The binder covers an exposed β-strand near the N-terminus of the target, a Flavobacteriales biotin--[acetyl-CoA-carboxylase] ligase, along with parts of the helices on either side. This surface offers backbone groups for strand pairing, a hydrophobic patch and several charged side chains.

Target: MKSQIVGYQIIKLLTVDSTNNYVAKLVNKSKVSFGTVIMADFQTKGKGQRDNLWHSDNGKNLLFSIYFDSSFLTTNTIFYLSKIIAISLRNFIFNISGKNVKIKWPNDIIINHQKIAGILIENQLKNNNIYSSIIGIGLNVNQINFIKNLSATSLRVLTHREYDLKSLLEIFINVFNSNLSTLKEKNFNYIDNQYHQHLLNFNKWALYKENNSVFKAKLSSVNEQGFLDLVLENGKTKSYDLQQINQLI

Starting 63-residue minibinder: MKLRIRAGKYQVDFVLENGNLTATLREFREEEGKYIELVEIILRKQPSPAEAIRKSFEVLAQL

All structures and binding outcomes here are computed, and none is measured.

The binder's fourth strand pairs with the target strand, with binder E40, I42 and R44 making backbone hydrogen bonds to target K12, I10 and Y8. Binder V59, on the helix, and the terminal L63 rest against target I11. Mutations are always in the binder, and each variant is compared with the parent sequence, meaning the best design so far.

According to the structural model, N20D+I42L+V59I leaves binding about the same, so the parent stays. L42 still lies against target I10, and I59 against Q9 and I11, as expected of conservative hydrophobic swaps. Position 20 makes no lasting contact.

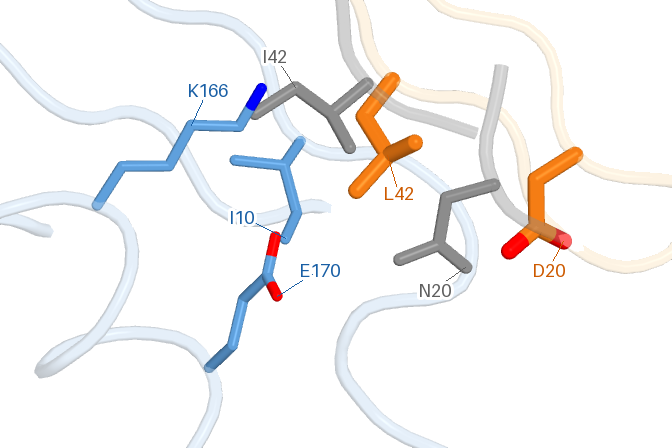
I42L and N20D with target I10, K166 and E170, showing old side chains in gray, new ones in orange and target residues in blue. Throughout, dashed lines are the polar contacts of just the one model drawn; the text counts only contacts that most of the models share.

With R44G+V59S, the binder is predicted to bind more loosely. It has no reliable bound structure, so new contacts are unknown. Glycine may destabilize the pairing strand, while serine offers little hydrophobic surface to target I11.

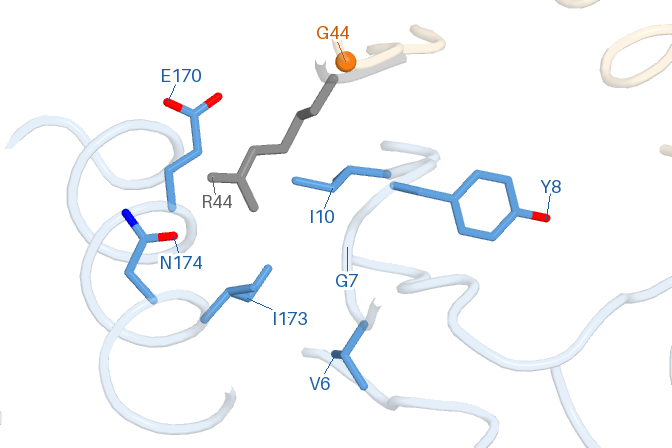
R44G with target Y8, E170 and N174.

The E37D+I41M+L63Y variant is expected to lose affinity, and its placement is also uncertain. The shorter aspartate might miss E37's salt bridge to target K12, and tyrosine might not fit where L63 meets target I11 and L26.

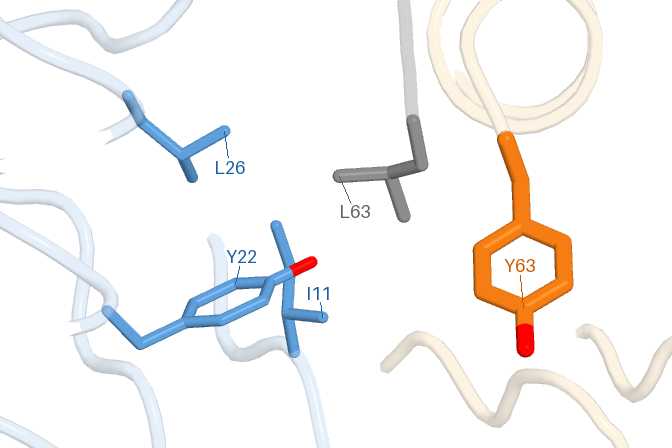
L63Y laid onto the parent's pose, with target I11, Y22 and L26.

For R44A+V59L+Q62Y, computed affinity is far lower than the parent's. Alanine cannot reproduce an arginine's reach toward target N174, but without a dependable pose I can't separate that from the two helix mutations.

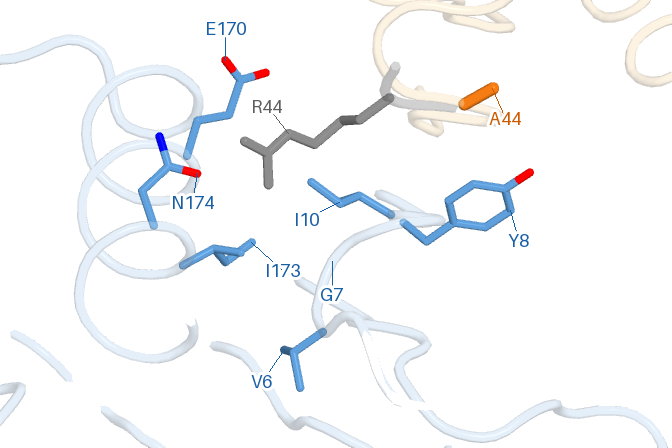
R44A laid onto the parent's pose, with target Y8, E170 and N174.

In the modelled complex, I42T+R44K enhances affinity, and it becomes the parent sequence. Both positions keep their backbone pairing. T42 trades packing against target I10 for a hydrogen bond to K166. K44 gives up the hydrogen bond to target N174, lies against Y8 and forms a salt bridge with E170. Both seem to suit the charged target helix, though neither is tested alone.

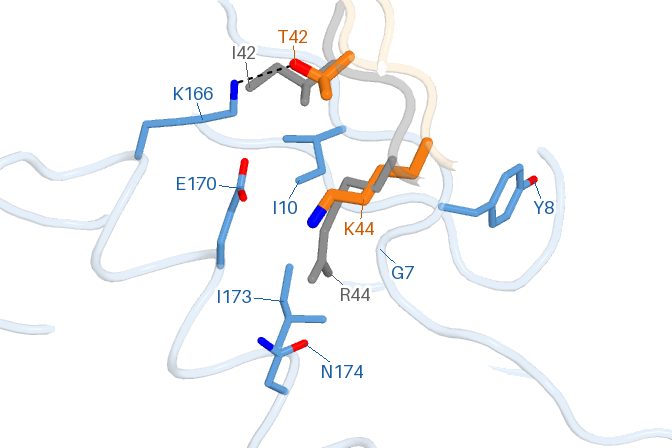
R44K and I42T with target Y8, I10, K166 and E170.

The model has E37S+Q62E leaving binding essentially unaffected, so it is not kept. By now E37 only grazes target K12 and L14, leaving serine little to lose. E62 touches target K31 as glutamine does, without forming a salt bridge.

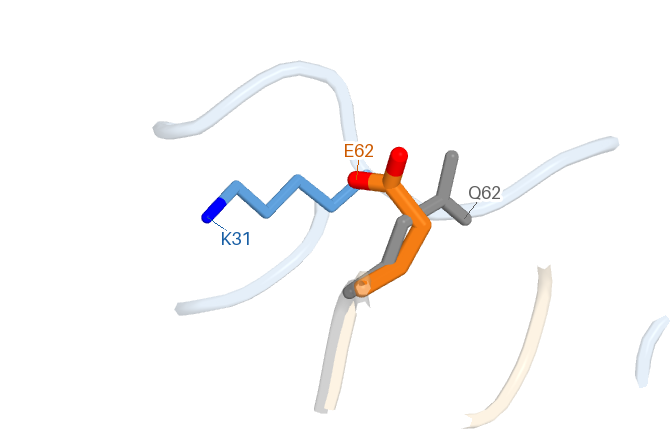
Q62E with target K31.

V39F+T42F is predicted to bind far more loosely. F39 keeps the contact with target L13. F42 presses against target I10 and K166, but threonine's hydrogen bond and binder E40's salt bridge to K166 both disappear. Added packing probably cannot repay the lysine for losing its polar partners.

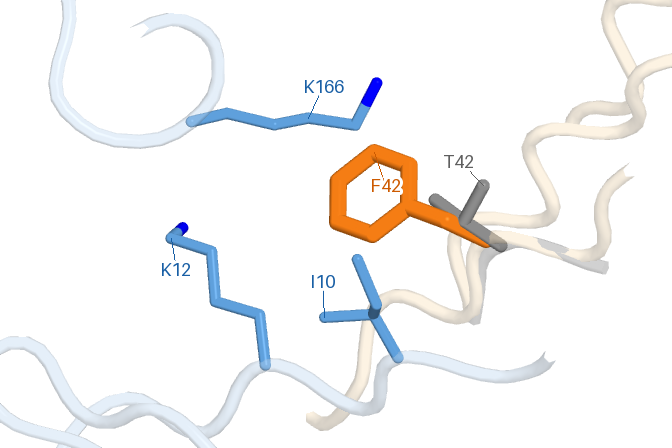
T42F with target I10, K12 and K166.

The L3K+P47E+Q62A variant is expected to gain a great deal of affinity and becomes the parent. The contacts don't explain why: positions 3 and 47 have no persistent target partner, and A62 simply keeps touching target K31.

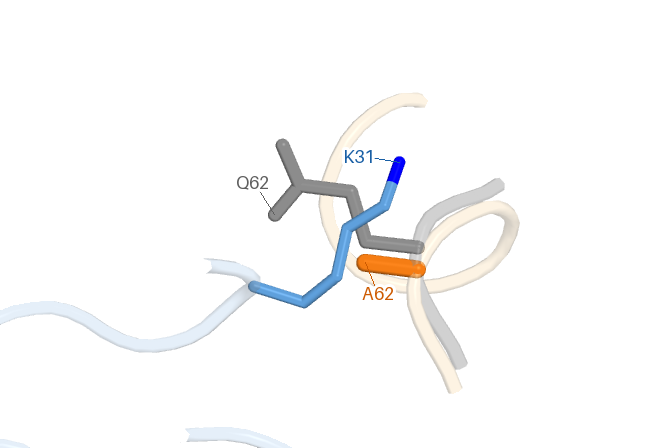
Q62A with target K31.

For E40R+V59E+L63Y, predicted affinity is far lower, and no trustworthy pose emerges. Arginine replaces the acidic partner of target K166, close to K12, so repulsion is plausible. Glutamate also brings charge to where V59 covers target I11.

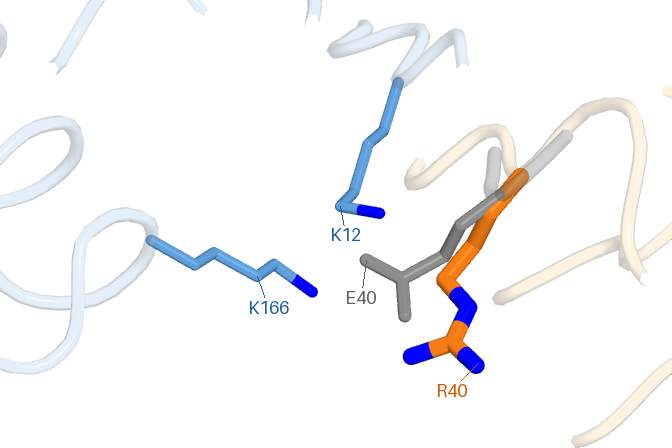
E40R with target K12 and K166.

E32K+K45D+E47P is affinity-neutral in the model, and the parent stays. All three lie in loops. Only K45 touches the target, at Y8, and aspartate drops that contact with no evident net cost.

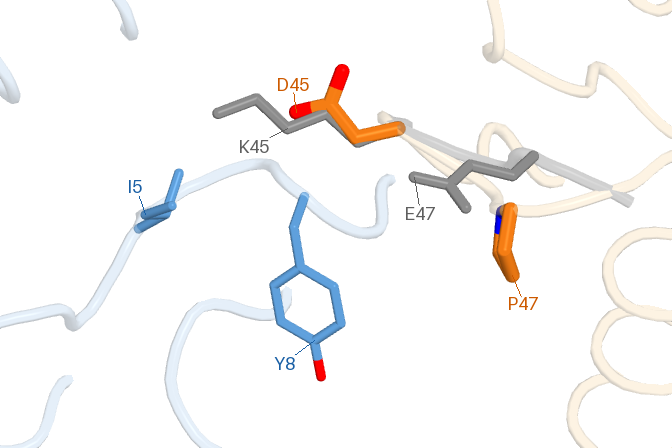
K45D and E47P with target I5 and Y8.

According to the model, F14L+Y35K+A62Q increases binding, and all three carry forward. Positions 14 and 35 have no stable target contact, and Q62 meets target K31 as alanine does. Elsewhere, binder I41 settles against target I11 while binder E37 loses a salt bridge to K12. A small shift in fit may contribute, but the cause is unclear.

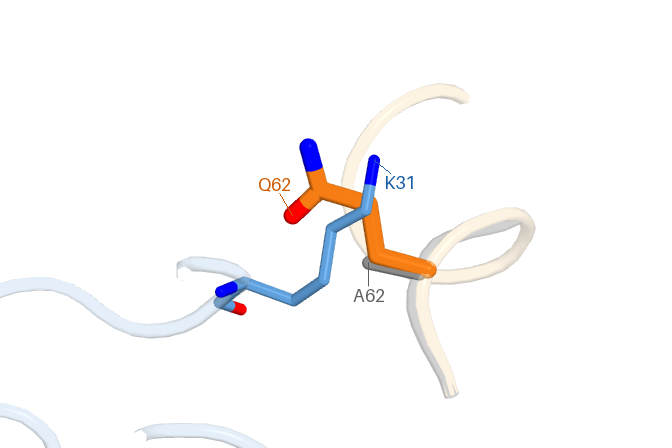
A62Q with target K31.

With K44Y+Q62I, predicted binding is looser. I62 extends its contacts from target K31 to Y22, L26 and K29, and binder E58 gains a salt bridge to K31. However, Y44 lies against target I10, giving up the Y8 backbone bond and E170 salt bridge, and binder K45 also leaves Y8. The losses along the strand apparently outweigh the helix's gains.

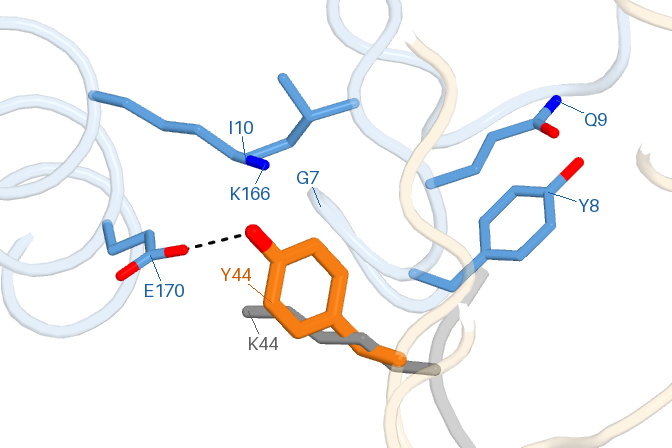
K44Y with target Y8, I10 and E170.

The I41K+K45Y+L63Y variant is expected to lose a lot of affinity. K41 keeps target I11 and adds a hydrogen bond to Q9, but Y45 swaps target Y8 for I5. Y63 merely brushes target L13 and Y22, and neither it nor binder V59 still covers I11. Disruption of that hydrophobic cluster is a likely contributor.

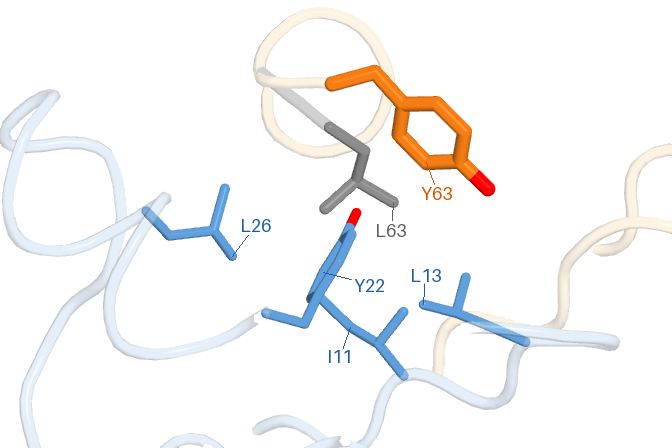
L63Y with target I11, L13, Y22 and L26.

For E37K+E40M+Q62Y, computed affinity is far lower. M40 preserves the backbone pairing but cannot form the salt bridge to target K166, and K37 puts positive charge beside target K12. Y62 still touches target K31, while binder K45 loses Y8. A poorer charge match with the target's lysines is the simplest reading.

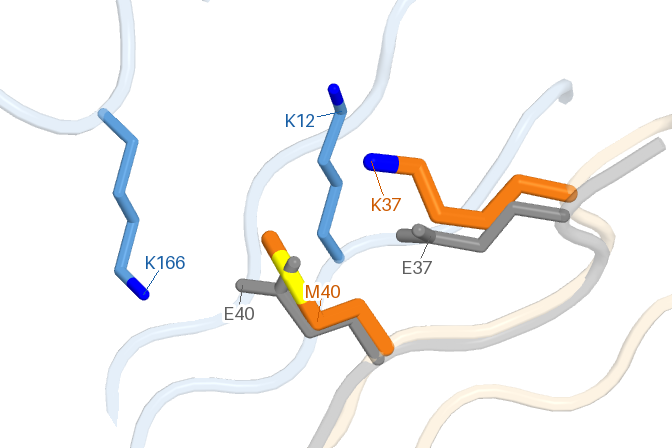
E40M and E37K with target K12 and K166.

In the modelled complex, R6E+E47P+Q62D enhances affinity and becomes the parent. D62 retains the contact with target K31 and adds a salt bridge, while positions 6 and 47 stay off the interface. The bridge is a plausible cause, although the earlier E62 forms none, so geometry or sequence context may matter as well as charge.

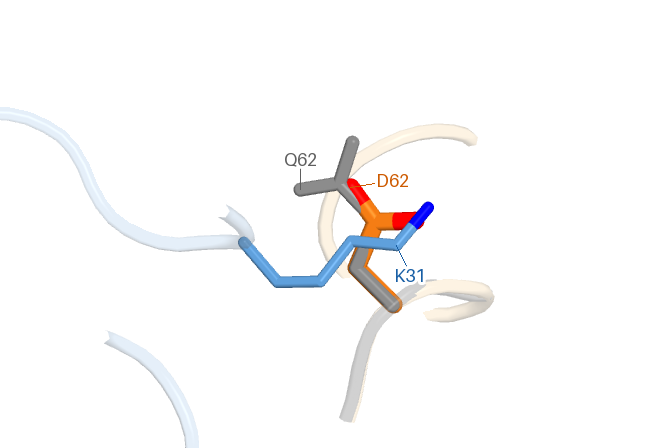
Q62D with target K31.

The model has I36V+K44R+D62A decreasing binding, so the parent stays. Position 36 hardly reaches target L14 either way, and R44 retains lysine's interactions with target Y8 and E170. The clearest loss is the salt bridge from binder D62 to K31, which supports its value without isolating it.

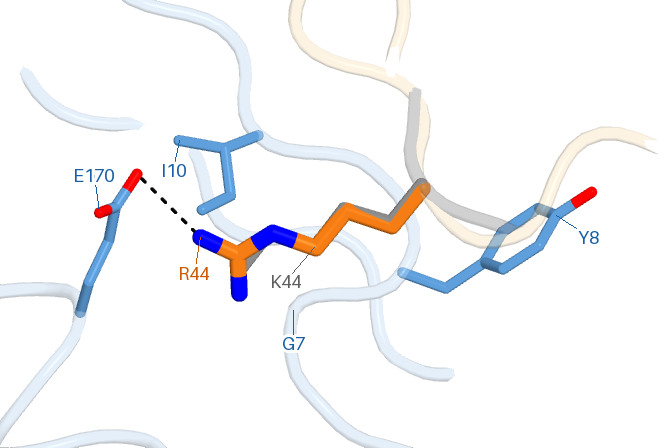
K44R with target Y8, I10 and E170.

The top-ranked design is L3K+R6E+F14L+Y35K+I42T+R44K+Q62D. Its interface is modelled with confidence, and its predicted binding is far better than the start's.

Final sequence: MKKRIEAGKYQVDLVLENGNLTATLREFREEEGKKIELVEITLKKQPSPAEAIRKSFEVLADL

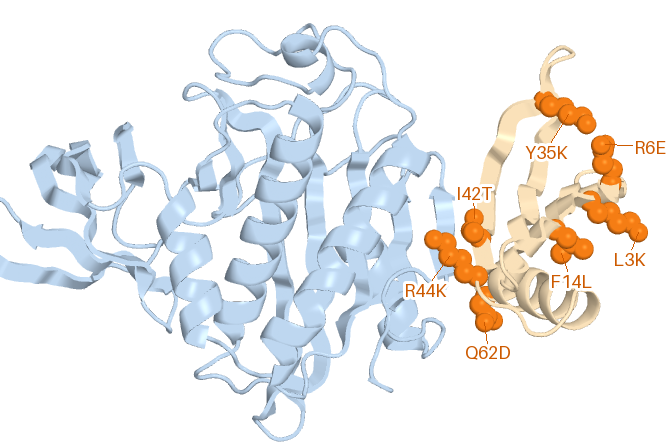
The final complex, with the target in pale blue, the binder in pale orange and side chains that differ from the start as orange spheres.

The predictions favor a binder strand paired through positions 40, 42 and 44 with target K12, I10 and Y8. Its side chains do best when they complement the neighboring target helix: glutamate at 40 and a small polar threonine at 42 for K166, and lysine at 44 for E170. They also favor aliphatic residues, with binder V39 against target L13 and binder I41, V59 and L63 around target I11. Binder position 62 accepts several side chains, with aspartate adding a salt bridge to target K31.

The predicted losses argue against removing the acid at 40, adding positive charge near target K12, putting aromatics at 42, 44 or 63, truncating 44, or making 59 polar. Because every variant combines mutations, these preferences are inferences from the series as a whole.